# A helical minibinder against a euryarchaeal RNA-binding protein

The binder covered a patch of helices, loops and strand on an RNA-binding protein from Euryarchaeota. Nonpolar side chains lay across this surface, with arginine and lysine side chains among them.

Target sequence: MHIRSRHHIRSNNVKKILKELEKIFGTSDIDAKFKGKRFELLKTGPYDIILVDGEPLLFMPDGEPFLTVKGALSIKPERRVVVVDAGATRFVVNGADVMRPGIVQADPDIEAGNLVIVVEELHKKALAIGRALVPGDDMMGRSGKVVKSVHYVGDALWKII

Starting binder, 82 residues: DEEEEEELANFEVIAVLVLAMLMDDDTTPEEFEEALEELRKEAEKLKKVDPGSEAYRKAQYQLKYLEQLYKKWLERKKRKKQ

Structure prediction before any mutation:
């Protein structure tokens, strides 16, 4: 992963980004973690990464602001969560997409196309960020790919800084 | 060896979980130590399968590295209490 540029984000753009995150995760969690922090934009090839006091806690997949896995581990949001079993966890940590049989719980408010947080069932730790291919209430079942992997623990984003 | 591959996969999942715990401010030392103990048990299983294997050697290096990160994490926690 190549960093093409790194610069501070203007305060009005930070406010827009945080407002989008607040719509998803609620105001109190976003304020507690991000208010008053210093924001920097890293331009890369796959997506832009947002450093919060030097930590890569946010990124912009397809221009949409969202938590990285590090961001999700810090905030521990309850919305947009998809919980996977131990069998699926081994594939998720290698960047695999998530299949219905591997999911034990999913936020029913998830819509197809939403970014989601993939969490393992044993310790409830976020391990990946993905994109829902179906609504949250259609994620459990016998077969089918339902979450496309975007970013995971140990990938290039995780290692960036 | 199919048994070796399965035990390495089990080890690597727990190793990634330990990495995630390092980044989670709410992880307790007890949770961390439980995960490290599980990791040690998986490394022992790899040793019993083949103590000369590349898989076991990699697991030993990863375990040692994660234990060092845990010690540093504990030191940071102690300083914050001061």

The binder's first helix ran from target Arg90, past Val93 and Val153, to Leu73 and Trp158, and also leaned on Glu120 and His123. The loop after this helix met target Lys76 and Lys125.

All structures and effects were computed, with each outcome judged from a predicted interface and nothing measured. Every mutant was compared with its parent, the best design up to that point.

## 1. Ala9 to Leu, Val13 to Leu and Leu19 to Thr

Changing Ala9 and Val13 to Leu and Leu19 to Thr was predicted to destabilize the complex severely. In the parent's first helix, Val13 rested against target Arg90, Ala9 grazed the same arginine, and Leu19 lay just within reach of target Val153 and Trp158. The mutant could not be placed reliably, so its contacts were unknown. The added leucines may have crowded Arg90, but no single mutation could be blamed. The starting design remained the parent.

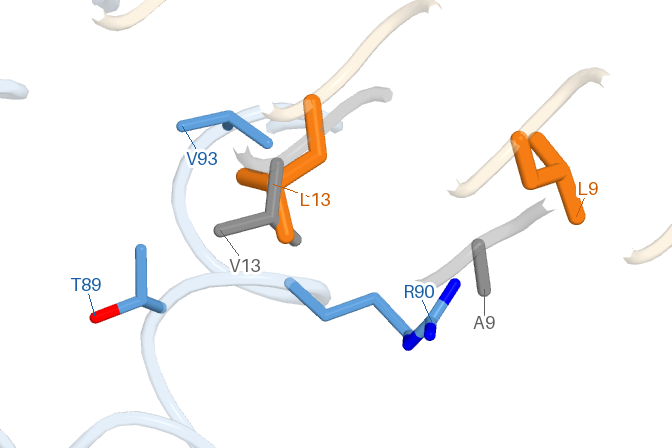
Val13 to Leu and Ala9 to Leu near target Thr89, Arg90 and Val93, with old side chains in gray, new ones in orange and target residues in blue. Only one of the repeated predictions is pictured each time, with dashes for its possible hydrogen bonds; a bond that most other predictions lack is treated as absent in the text.

## 2. Glu12 to Lys

With Glu12 changed to Lys, the design was expected to be a much stronger binder. The glutamate, on the first helix, had made no lasting contact with the target. The lysine lay against target Val93 and Asn94 and hydrogen-bonded to Asn94, while binder Leu19 settled onto target Val153. Lysine probably suited the site because its hydrocarbon stem can cover a nonpolar side chain while its amine reaches a polar partner. This mutant became the parent.

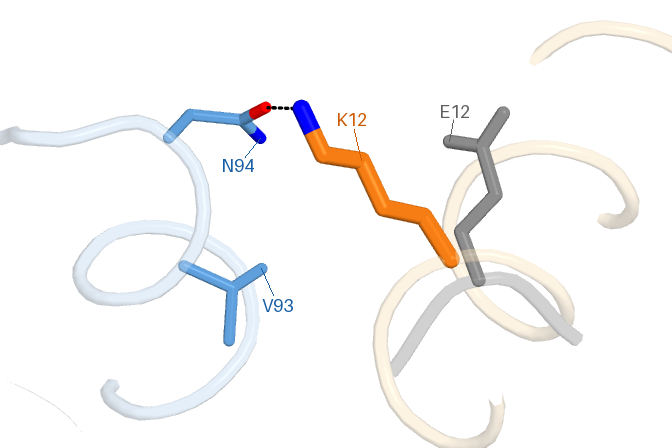
Glu12 to Lys beside target Val93 and Asn94.

## 3. Met23 to Ala

Met23 to Ala, at the end of the first helix, ranked higher than the parent. Methionine had touched target Lys70, Leu73 and Trp158, whereas alanine reached only Trp158. Packing was also lost between binder Lys12 and target Asn94, Leu17 and target His123, and Asp24 and target Lys125. These losses did not explain the gain, although the long methionine may have fitted awkwardly. Ala23 was carried forward.

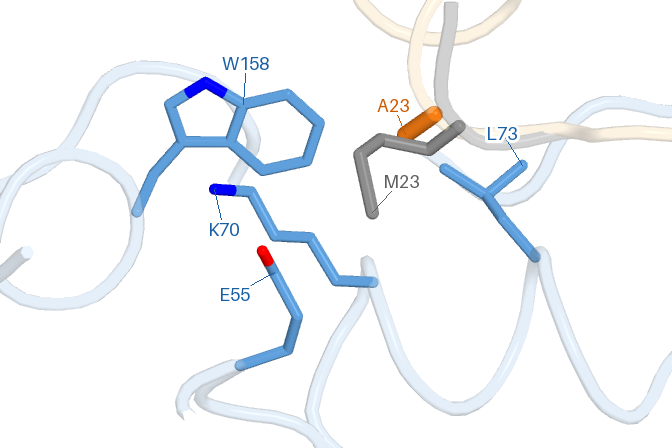
Met23 to Ala with target Glu55, Lys70, Leu73 and Trp158.

## 4. Leu19 to Glu

Replacing Leu19 with Glu left the ranking about the same. This first-helix position gave up its nonpolar contact with target Val153 and formed a hydrogen bond to target Trp158. The exchange may have been roughly even, suggesting that the site could use either kind of side chain. The parent kept Leu19.

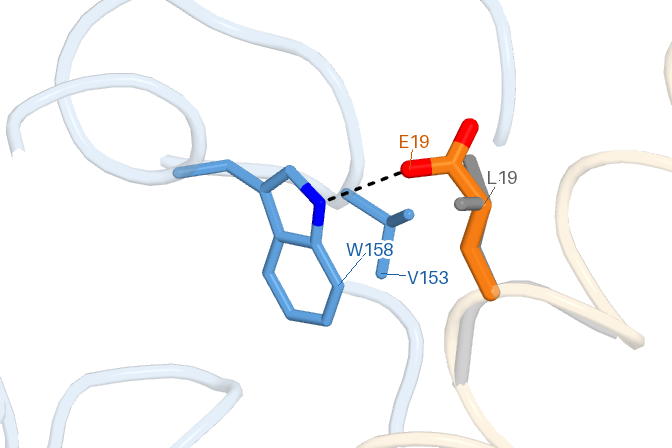
Leu19 to Glu near target Val153 and Trp158.

## 5. Val49 to Leu

Val49 to Leu was predicted to leave the stability of the complex essentially unchanged. Neither side chain, on the second helix, engaged the target. Binder Val13 lost its contact with target Thr89 at no evident cost. The mutation was not kept.

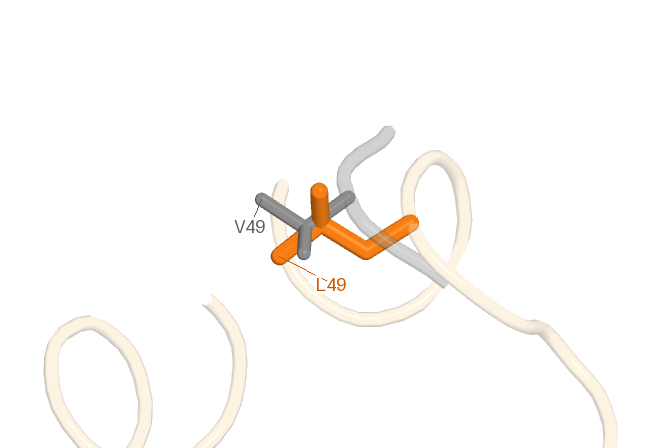
Val49 to Leu, with no target residue close enough to be drawn.

## 6. Glu6 to Asn

The Glu6 to Asn mutant ranked level with the parent. Near the start of the first helix, a salt bridge to target Arg90 became a hydrogen bond to the same residue. Binder Lys12 also regained its packing against target Asn94, as did Leu17 against target His123. A neutral polar partner appeared adequate for the arginine, but Glu6 stayed.

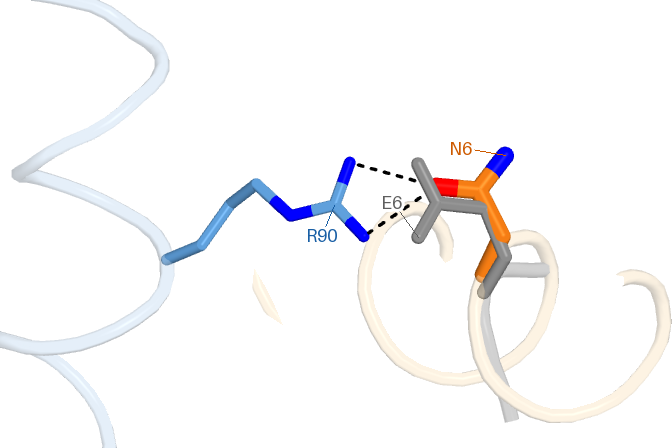
Glu6 to Asn next to target Arg90.

## 7. Glu7 to Thr, Val16 to Thr and Leu17 to Ile

Together, Glu7 to Thr, Val16 to Thr and Leu17 to Ile were predicted to stabilize the complex. All lay on the first helix, where position 7 stayed clear of the target. Thr16, similar in shape to valine, kept the contacts with target Val93 and Val153. Ile17 still lay against target Glu120 but touched His123 in place of Lys125, and binder Ala23 lost contact with target Trp158.

The branched isoleucine may have fitted better, or removing Glu7 may have helped the very acidic start of the helix. None of these mutations was tested alone, so the credit belonged to the set. All three passed into the new parent.

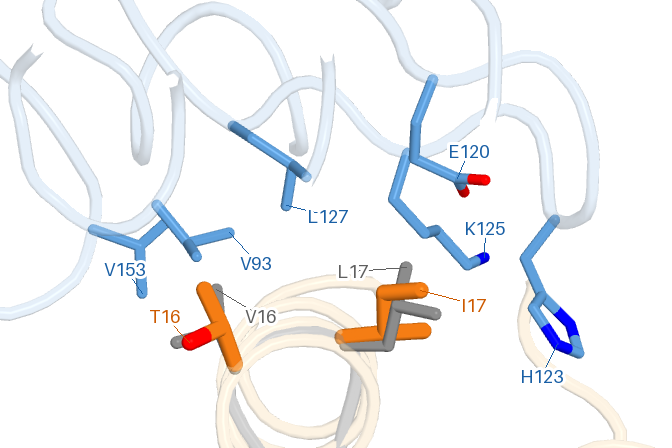
Leu17 to Ile and Val16 to Thr among target Val93, Glu120, His123, Lys125, Leu127 and Val153.

## 8. Glu5 to Ala, Asn10 to Asp and Asp25 to Pro

A mutant combining Glu5 to Ala, Asn10 to Asp and Asp25 to Pro was expected to bind about as well as the parent. On the first helix, position 5 remained out of contact, while Asp10 turned a glancing approach to target Arg90 into a salt bridge. In the loop, Pro25 met target Ser74, where the aspartate had had no partner. Binder Ala23 touched target Trp158 again. The added contacts brought no net benefit, and the set was dropped.

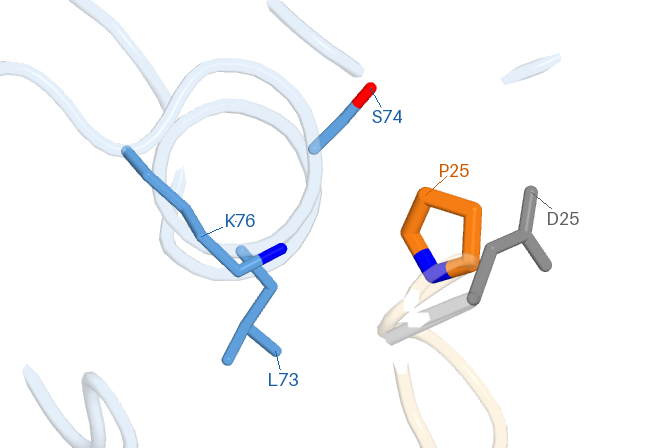
Asp25 to Pro near target Leu73, Ser74 and Lys76.

## 9. Glu6 to Asn

Glu6 to Asn, now made in the parent from mutant 7, again ranked about the same. A hydrogen bond once more replaced the salt bridge to target Arg90, this time without other contact changes. That supported the inference that position 6 did not need a charge. Glu6 was retained.

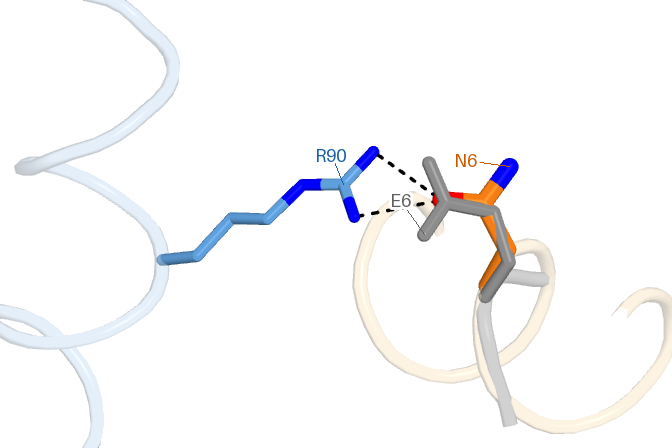
Glu6 to Asn and target Arg90.

## 10. Lys41 to Gly

Changing Lys41 to Gly had no appreciable effect on predicted binding. The position lay on the second helix and contacted the target in neither form. Glycine generally weakens helices, a cost that an assessment of the interface might miss. The parent was unchanged.

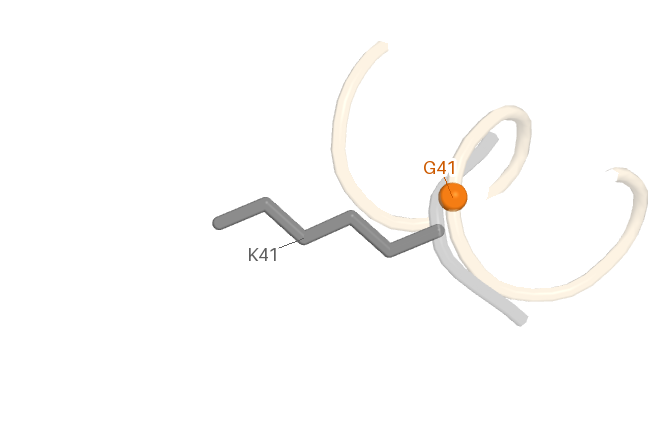
Lys41 to Gly, with no target residue near enough to show.

## 11. Asp24 to Tyr

Asp24 to Tyr gave a design expected to be a far weaker binder. From the loop after the first helix, the aspartate had formed salt bridges with target Lys76 and Lys125. Tyrosine lay against target Leu73 and Lys76 but could not supply those charge pairs. The lysines most likely needed a compact, negatively charged partner, for which aromatic packing was a poor substitute. Asp24 stayed.

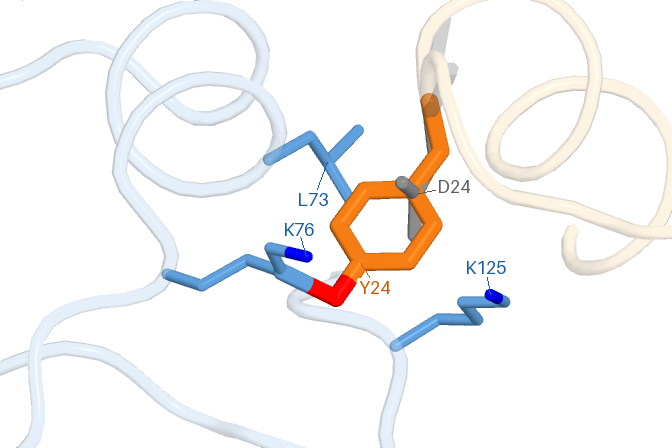
Asp24 to Tyr with target Leu73, Lys76 and Lys125.

## 12. Asn10 to Asp

On its own, Asn10 to Asp ranked alongside the parent. As in mutant 8, a marginal contact with target Arg90 became a salt bridge, and binder Ala23 returned to target Trp158. The arginine was already paired with binder Glu6, so another acid may have had little to add. The mutation was not adopted.

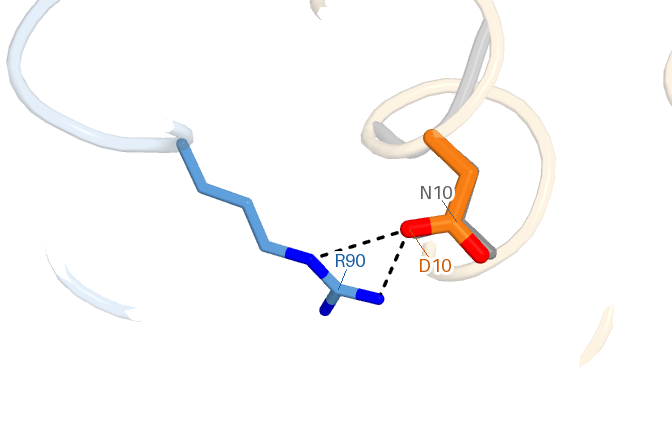
Asn10 to Asp beside target Arg90.

## 13. Lys81 to Ala

Lys81 to Ala was predicted neither to stabilize nor to destabilize the complex. This position, near the end of the third helix, had no sustained contact with the target before or after, which probably explained the indifference. Lys81 was kept.

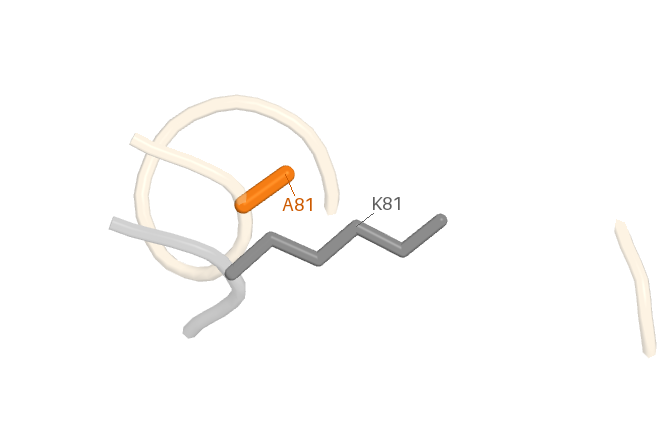
Lys81 to Ala, with no target residue within drawing range.

## 14. Asp25 to Pro

Asp25 to Pro alone made little difference to the ranking. Proline again reached target Ser74, and binder Ala23 regained target Trp158. Unlike neighboring Asp24, Asp25 had no steady target partner, so the loop could apparently spare this charge. The parent stayed as it was.

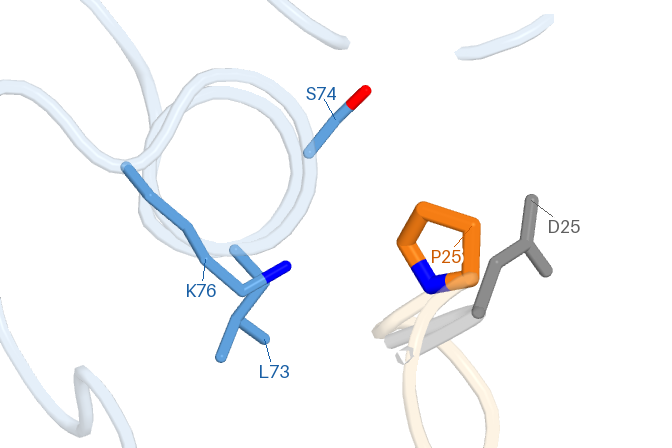
Asp25 to Pro alongside target Leu73, Ser74 and Lys76.

## 15. Glu75 to Ala

The Glu75 to Ala mutant was expected to be an equally good binder. Both side chains sat on the third helix without engaging the target, so there was no interaction to lose or gain. The mutation was not carried forward.

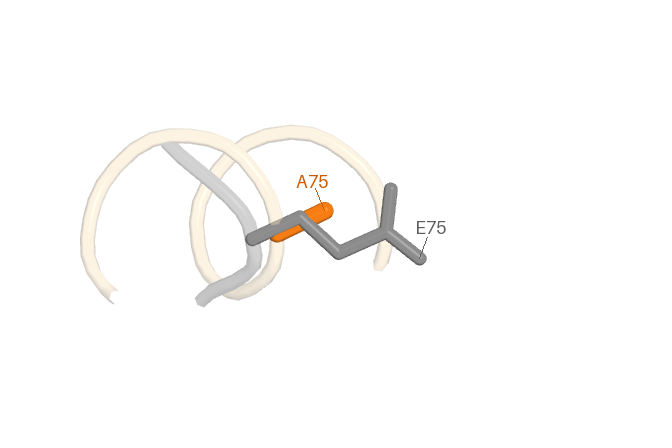
Glu75 to Ala, with no target residue close enough to appear.

## 16. Val13 to Trp

Val13 to Trp ranked lower than the parent. On the first helix, valine had rested on target Thr89 and Arg90. Tryptophan kept these contacts and spread onto target Ala86, Val93 and Leu122, while binder Ala23 touched target Trp158. The large ring may have been too bulky for the helix to sit comfortably, despite covering more surface. Mutant 1 had also enlarged this residue, though its other mutations prevented a clean comparison. Val13 was retained.

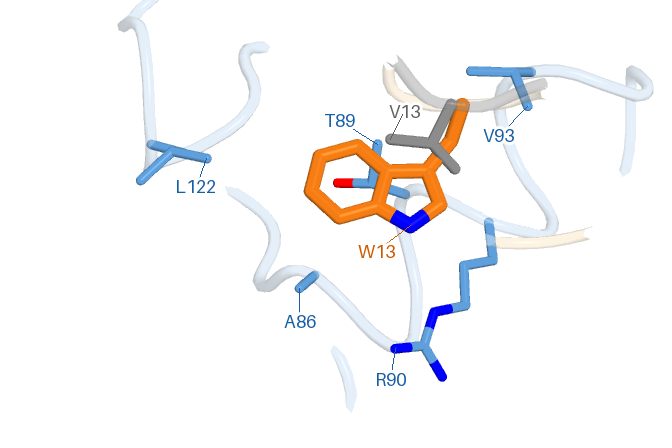
Val13 to Trp among target Ala86, Thr89, Arg90, Val93 and Leu122.

## 17. Lys48 to Glu

Lys48 to Glu left the predicted stability of the complex about where it was. The charge reversal fell on the second helix, and neither residue made a lasting contact with the target. Lys48 stayed in place.

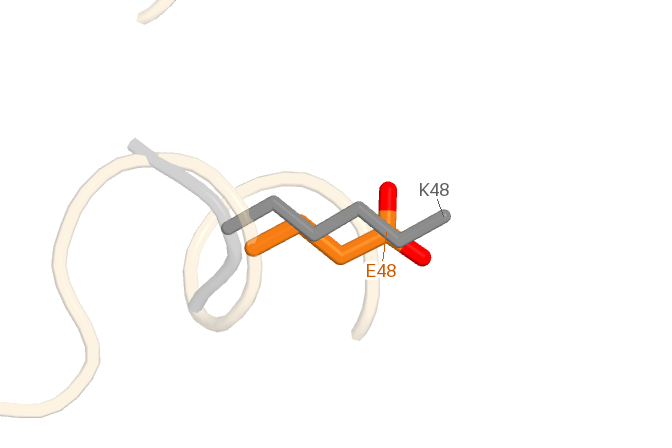
Lys48 to Glu, with no target residue nearby to draw.

## The final design and what the target favored

The best design was mutant 7, which carried Glu7 to Thr, Glu12 to Lys, Val16 to Thr, Leu17 to Ile and Met23 to Ala. It ranked far higher than the starting design, and its interface was predicted with confidence.

Final binder: DEEEEETLANFKVIATIVLAMLADDDTTPEEFEEALEELRKEAEKLKKVDPGSEAYRKAQYQLKYLEQLYKKWLERKKRKKQ

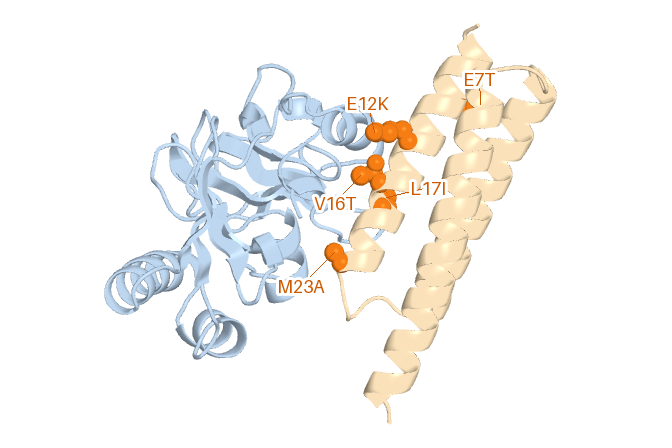
The final complex, with the target in pale blue, the binder in pale orange and side chains that differ from the start as orange spheres.

The predictions favored an interface carried by the binder's first helix and the following loop. Lysine was much preferred to glutamate at position 12, where it still covered target Val93 in the final model. Modest side chains lined the helix: Val13 on target Thr89 and Arg90, Thr16 on Val93 and Val153, Ile17 on Glu120 and His123, and Ala20 on Leu73 and Lys125. Binder Leu19 and Met21 added packing on target Val153 and His123, respectively.

In the loop, the predictions favored acidic Asp24 between target Lys76 and Lys125, accompanied by binder Asp26 paired with Lys76 and Thr27 hydrogen-bonded to Lys125. Positions 6, 10, 19 and 25 tolerated the alternatives tested singly, and the mutations on the other helices made no difference. The choices to avoid were tyrosine in place of Asp24, bulky residues such as Trp13 or Met23, and the combination of Leu9, Leu13 and Thr19. On this surface, the predictions appeared to reward fit and well-placed charge more than extra contact.